The target is an orphan protein from Gammaproteobacteria, or possibly one domain of it: MELYKQEFGQNFDLGFDFKDHPYLIDKSWHNDQCPSFYFKVGEQYYVLWVDYADVEQREEDTPRYVIVEAINEGTSELPEVYAGGGKIVFECEGYTDLKLFLACSQQSHVTH

The starting design is a 78-residue minibinder: VSEEAREELAELMLGGADPGEPEEMRELRRAFAEAVLREDFARAYRVFDRIPADREFRRRNRGQGQRVQDLLDRLAAQ

Computed backbone of the complex, before any changes:
Amino acid sequence: MELYKQEFGQNFDLGFDFKDHPYLIDKSWHNDQCPSFYFKVGEQYYVLWVDYADVEQREEDTPRYVIVEAINEGTSELPEVYAGGGKIVFECEGYTDLKLFLACSQQSHVTH
Amino acid sequence: VSEEAREELAELMLGGADPGEPEEMRELRRAFAEAVLREDFARAYRVFDRIPADREFRRRNRGQGQRVQDLLDRLAAQ
């Protein structure tokens, strides 16, 4: 069973199929407000926070999807990626905008 | 366990407090830092279980609880 479901419940709805984004690494932890995933673009790490679809279940006033800058305090082989204090680089409510942002981030790495 | 690593973890927990934080949370932070500095990791874990479960802590310290958990695990394993 996926980590975010272990930590937040088997019925947690990301709003997308996690398998469509294999570069996202699940780092969800039950004492955070919602599931979290990290990914890398070039040398920079990011964390994607995925909040509840229902606004009333959210602890934050931010949109459902929030991407922040993160730091890997481990190695490339054993990452320890933390988002605390990172700047928000993207936020959106719907998967359509999230999908476009993620696709662009992965394509820009390839072009350079 | 190096004294520098224990001091760093204790300072991380104490340095996050602000005037608006409830007294109960301030007491938990202090108890955690004291337990870490004394290498009383059983007590440190018991105290910490209550800290990131608090919504105000999560709002104020978004994404930092897991870092503290991982640091504590590393220190306690030595």

The site lies mostly in target loops, which include K27 to C34, the acidic E59, E60, E73 and E80, and Y82 and G84. W49 joins them from a strand. The binder faces this surface with helices 3 to 5 and a connecting loop.

All structures here are models, and every verdict on binding is a prediction drawn from them, not a measurement. Each round mutates the reference, meaning the best design so far, and is compared with it.

## Round 1: Q64->Y

Q64, in binder helix 5, rests against target G84. What happens when Q64->Y puts an aromatic ring there?

Predicted binding is sharply reduced, and the starting design remains the reference. The variant cannot be placed reliably on the target. Glycine lets a neighbor come close to the backbone, and tyrosine may be too bulky for so close an approach.

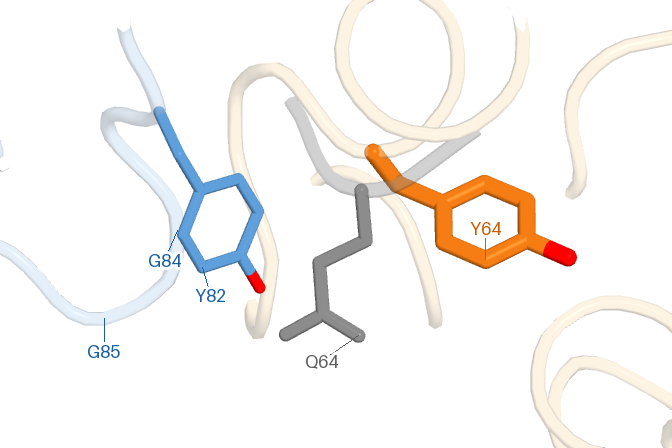
Q64->Y near target Y82, G84 and G85, with the old side chain gray, the new one orange and the target's residues blue. Here and below, any dashes link polar atoms that lie close in one sampled model; a bond that most other predictions lack is treated as absent in the text.

## Round 2: R67->I and D70->E

In helix 5, R67 lies against target E73 and Y82 and forms a salt bridge with E73, while D70 touches and hydrogen-bonds to Y82. How does the binder fare with R67->I and D70->E?

It ranks far worse, with no dependable bound model. Isoleucine cannot form a salt bridge, and the longer glutamate may misplace the hydrogen bond, but this round cannot separate the two effects.

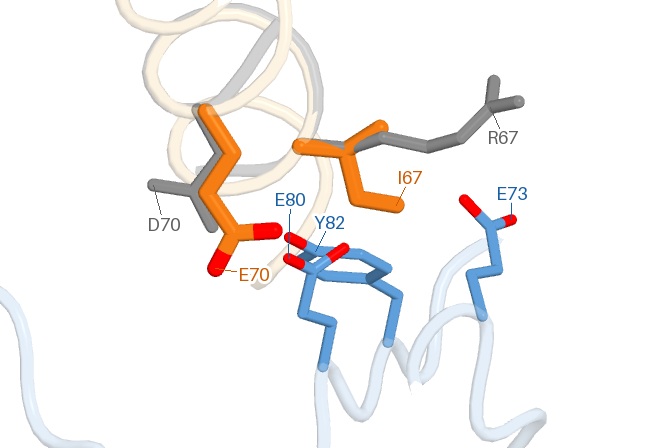
R67->I and D70->E near target E73, E80 and Y82, with the variant laid onto the earlier design's pose.

## Round 3: R58->Q

From helix 4, R58 touches target D32 and Q33 and pairs its charge with E59. What does the polar but neutral replacement R58->Q do?

Predicted affinity decreases steeply, and the binder's position becomes uncertain. This acidic patch probably needs arginine's charge, its reach, or both.

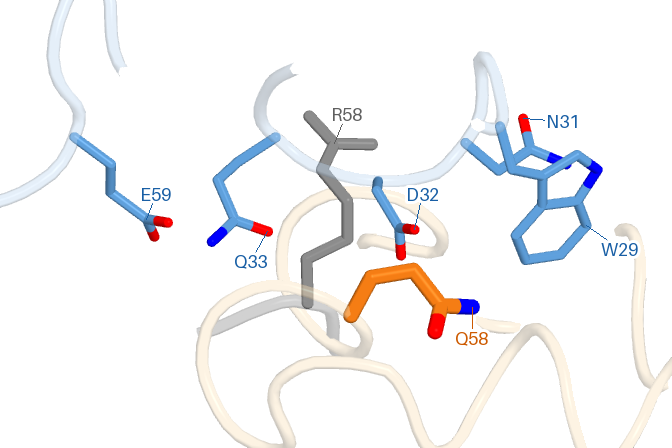
R58->Q near target W29, N31, D32, Q33 and E59.

## Round 4: L71->R

L71, also in helix 5, has no consistent contact with the target. Does L71->R make a difference?

It brings a predicted gain and becomes the reference. R71 forms a salt bridge with target E73, already the partner of binder R67. The likely benefit is that a long, positive side chain reaches an acid that leucine could not use.

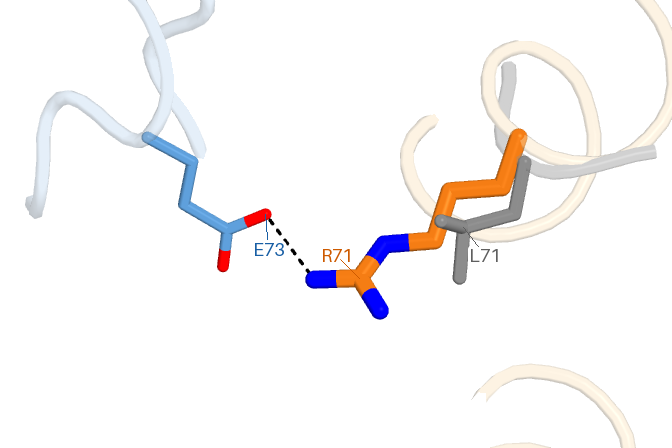
L71->R near target E73.

## Round 5: R55->L and R58->Q

Both arginines are in helix 4. R55 leans on target E59, and R58 adds a backbone hydrogen bond with Q33 to its earlier contacts. What follows from combining R55->L with R58->Q?

The result is a large predicted loss. L55 has no lasting partner, Q58 only grazes target E60, and binder P52 leaves W29 and N31. Removing positive charge near E59 seems to loosen this side of the interface. R58->Q was already costly alone, so leucine's share is unclear.

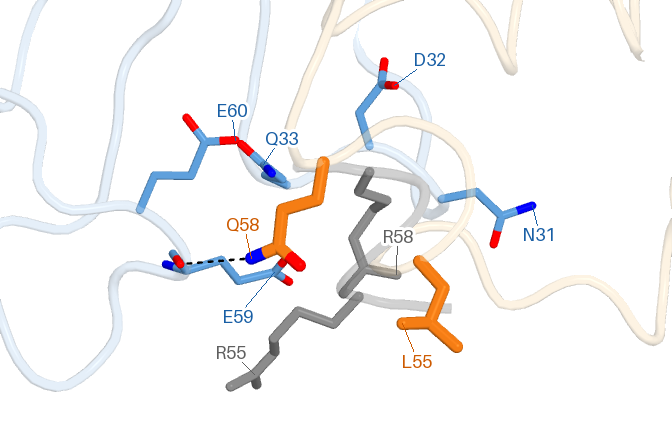
R55->L and R58->Q near target N31, D32, Q33, E59 and E60.

## Round 6: Q66->E

Q66, in helix 5, hydrogen-bonds to both the side chain and backbone of target K27 and lies against W29. How does Q66->E, similar in shape but negative, compare?

Predicted binding is reduced. E66 keeps the W29 contact and forms a salt bridge with K27, but it loses the backbone hydrogen bond and sits near the negative target D32. An amide can donate a hydrogen bond where a carboxylate cannot, and that loss, together with repulsion, probably outweighs the new charge pair.

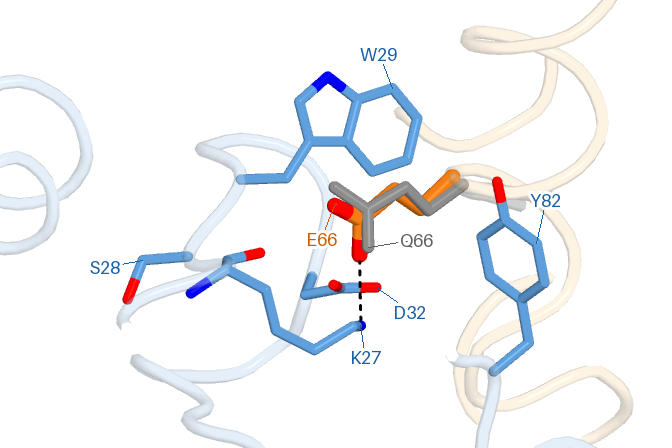
Q66->E near target K27, S28, W29, D32 and Y82.

## Round 7: R67->F

Binder R67 touches target Y82 as well as pairing with E73. What comes of setting a ring beside that tyrosine with R67->F?

The variant ranks far worse and has no trustworthy placement. Phenylalanine offers E73 no charge, and its rigid ring may fit poorly where arginine can bend.

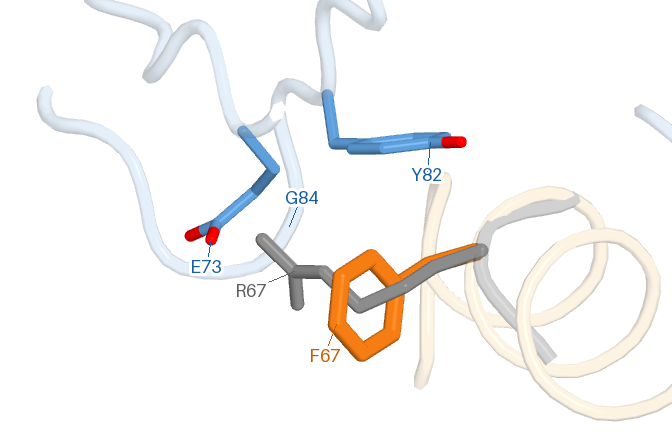
R67->F near target E73, Y82 and G84.

## Round 8: R58->H

R58 engages target D32, Q33 and E59. How does R58->H, which keeps a nitrogen-bearing side chain, affect the design?

Predicted affinity decreases greatly. H58 touches target W29 instead of those partners, while binder P52 loses W29 and binder R62 loses Q33. Histidine is shorter and mostly neutral, so, like glutamine, it apparently cannot hold on to E59.

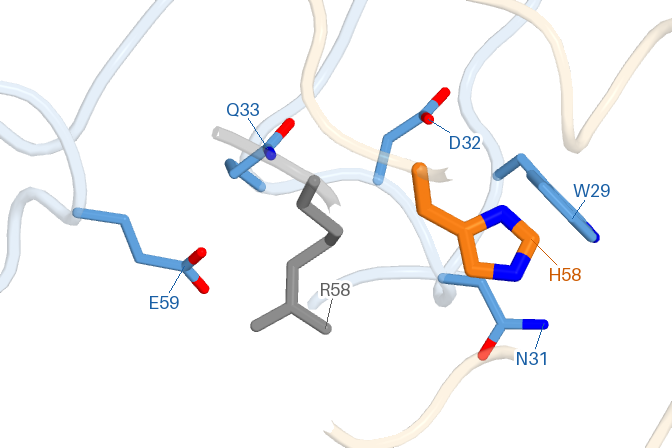
R58->H near target W29, N31, D32, Q33 and E59.

## Round 9: R55->Y

Binder R55 lies against target E59. What is the effect of R55->Y alone?

It causes a large predicted loss. Y55 finds no stable contact, and binder P52 again parts from target W29 and N31. Neither leucine nor tyrosine engages E59, which suggests that a flexible, positive side chain here helps seat the neighboring helix too.

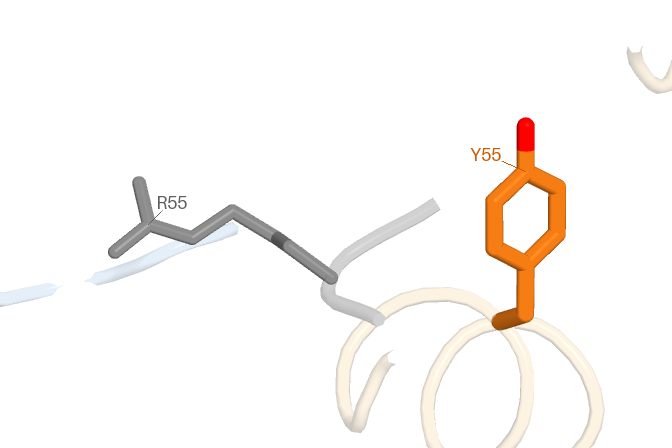
R55->Y, with the old binder laid onto the new pose and no target residue close enough to be drawn.

## Round 10: G65->A and R67->S

In helix 5, G65 just brushes target W29, and R67 contacts E73 and Y82. Where do G65->A and R67->S leave the design?

Predicted binding is strongly reduced, and no reliable complex emerges. Serine lacks arginine's length and charge, which could be explanation enough, although alanine's added methyl might also crowd W29.

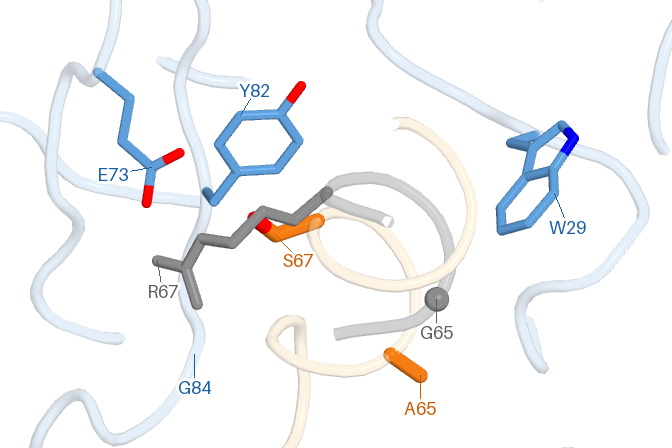
G65->A and R67->S near target W29, E73, Y82 and G84.

## Round 11: Q66->E and D70->S

Binder Q66 contacts target K27 and W29, and D70 hydrogen-bonds to Y82. What happens when Q66->E is paired with D70->S?

The pair ranks far worse, a bigger drop than Q66->E gave alone. E66 makes the same contacts as before, but S70 gives up Y82 and hardly reaches target E80, and binder R67 no longer packs against E73. The extra cost points to the bond between D70 and Y82 as a support for this part of the helix.

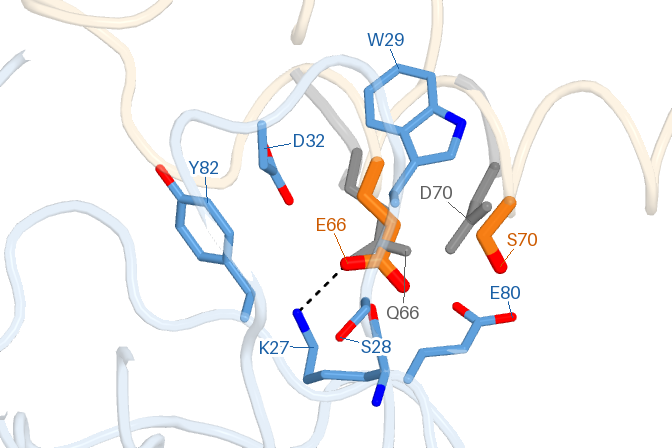
Q66->E and D70->S near target K27, S28, W29, D32, E80 and Y82.

## Round 12: V1->S and Q69->N

V1, at the binder's N-terminus, has no regular target contact, while Q69 in helix 5 rests on target W29. What do V1->S and Q69->N change?

Predicted binding is improved, and both mutations enter the reference. N69 still rests on W29, and S1 stays out of the interface. The shorter amide may fit better, but the contacts do not explain the gain or show which mutation earns it.

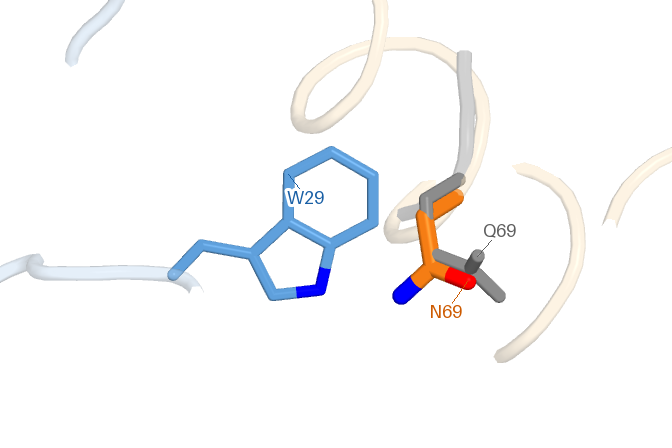
Q69->N near target W29.

## Round 13: R62->H

R62, in the binder loop before helix 5, lies against target Q33 and W49. How does R62->H perform?

The predicted loss is large. H62 merely skims target A83 and G84, and binder R58 loses its backbone hydrogen bond with Q33. Histidine is probably too short to span the distance to Q33 and W49.

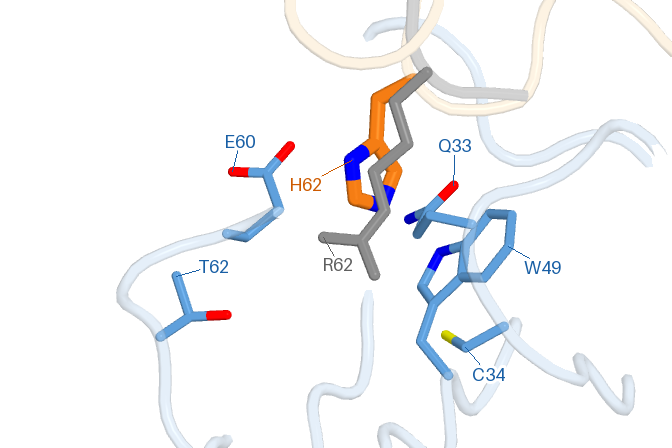
R62->H near target Q33, C34, W49, E60 and T62.

## Round 14: Q66->D

Binder Q66 hydrogen-bonds to target K27 and touches W29. What does a shorter acid do there, through Q66->D?

Predicted affinity decreases sharply. D66 forms a salt bridge with K27 and touches W29 and Y82, but it lacks the backbone hydrogen bond and lies near target D32. It seems to share glutamate's drawbacks, perhaps made worse by its shorter reach.

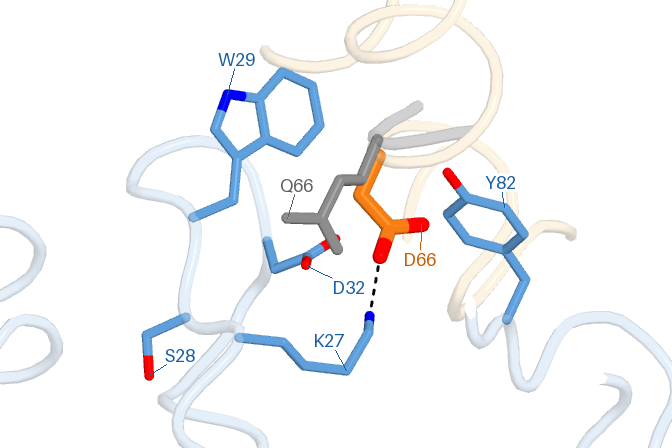
Q66->D near target K27, S28, W29, D32 and Y82.

## Round 15: G16->R and F48->L

G16, in helix 1, makes no steady contact, whereas F48 in helix 3 touches target W29 in the current reference. How do G16->R and F48->L rank together?

They rank far worse. Neither new residue keeps in touch with the target, though binder R74 gains packing against E80. Losing the aromatic contact with W29 is a plausible cause, but an effect of R16 on the binder's fold cannot be excluded.

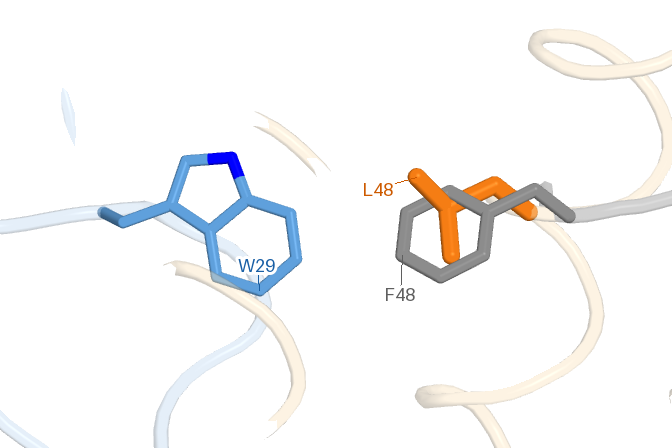
F48->L near target W29.

## Round 16: R67->L

Binder R67 still contacts target E73 and Y82. What about the flexible hydrocarbon introduced by R67->L?

Predicted binding is reduced, though less than in the earlier rounds at this position. L67 keeps the Y82 contact but loses E73, and binder F48 comes away from W29. Leucine can apparently mimic arginine's nonpolar stem without replacing its charged tip.

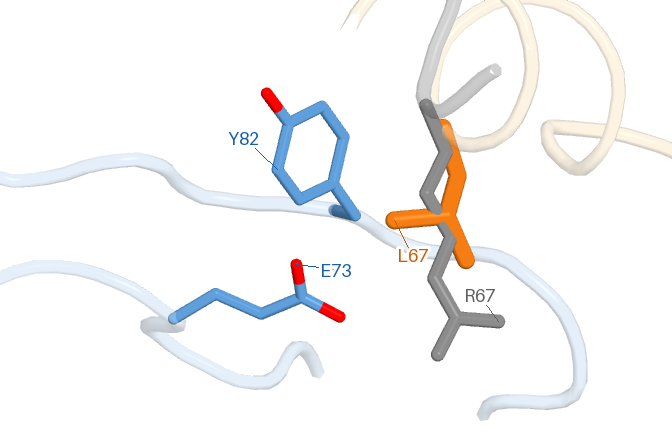
R67->L near target E73 and Y82.

## Round 17: Q66->F

Besides bonding to target K27, binder Q66 lies beside the aromatic W29. How does Q66->F fare in that setting?

It gives a large predicted loss, with no convincing bound arrangement. Phenylalanine cannot make the K27 hydrogen bonds and may be too large. Taken with both acids, it suggests that this position suits a neutral amide.

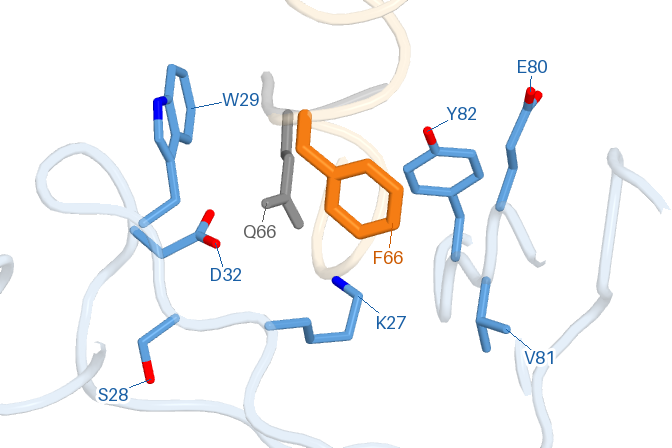
Q66->F near target K27, S28, W29, D32, E80, V81 and Y82, with the variant laid onto the earlier design's pose.

## Round 18: P52->V

P52, in helix 3, sits against target W29 and N31. What does P52->V do to the interface?

Predicted affinity increases, making this the new reference. V52 touches only N31, but binder R62 gains a hydrogen bond to target Q33, and binder Q64 gains packing against G84. Replacing proline frees the backbone from its ring, which may let the binder settle better elsewhere.

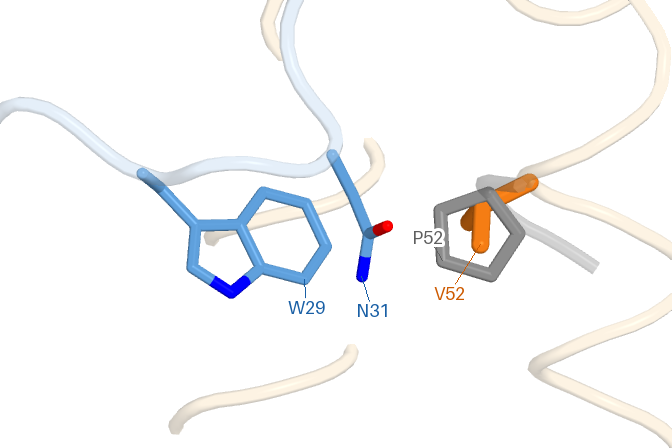
P52->V near target W29 and N31.

## Round 19: N69->L and R71->D

In helix 5, N69 touches target W29 and R71 pairs with E73. What results from N69->L with R71->D?

Predicted binding is greatly reduced. L69 stays on W29, binder V52 gains a contact there, and binder Q66 gains a hydrogen bond to target D32, but D71 has no partner. Reversing the charge that faced E73 is the likelier cause, consistent with round 4, though leucine is not tested alone.

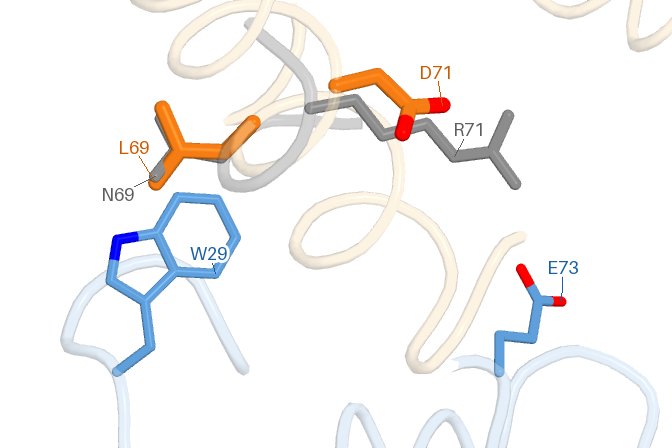
N69->L and R71->D near target W29 and E73.

## The final design

The best design comes from round 18. It carries V1->S, P52->V, Q69->N and L71->R, ranks far better than the start, and has a confidently predicted interface.

Its sequence is: SSEEAREELAELMLGGADPGEPEEMRELRRAFAEAVLREDFARAYRVFDRIVADREFRRRNRGQGQRVNDRLDRLAAQ

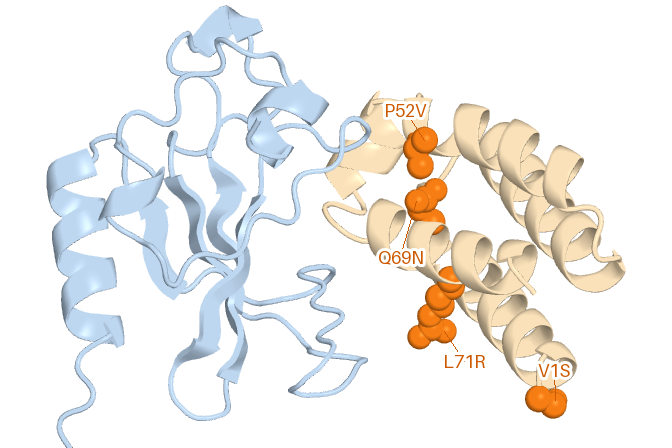
The final complex, with the target pale blue, the binder pale orange and the side chains that differ from the start as orange spheres.

## What this target wants

The predictions favor long, positive side chains facing the target's acids. Binder R55 and R58 pair with E59, R67 and R71 with E73, and R74, never mutated here, with E80. Arginine is also favored at binder position 62, where it reaches target Q33 and W49.

Between these charges, the models favor well-fitted polar groups: binder Q66 for target K27 and its backbone, D70 for Y82, and Q64 for the backbone of G84. Binder F48 and N69 cover target W29, although neither is tested in isolation, and valine is preferred to proline at position 52, beside target N31.

The predictions argue against shortening or neutralizing the tested arginines, placing aromatic rings at binder positions 64, 66 or 67, and putting an acid at 66 or, probably, 71. A new salt bridge is expected to help where it adds to existing contacts, but not where it costs a hydrogen bond and brings like charges together.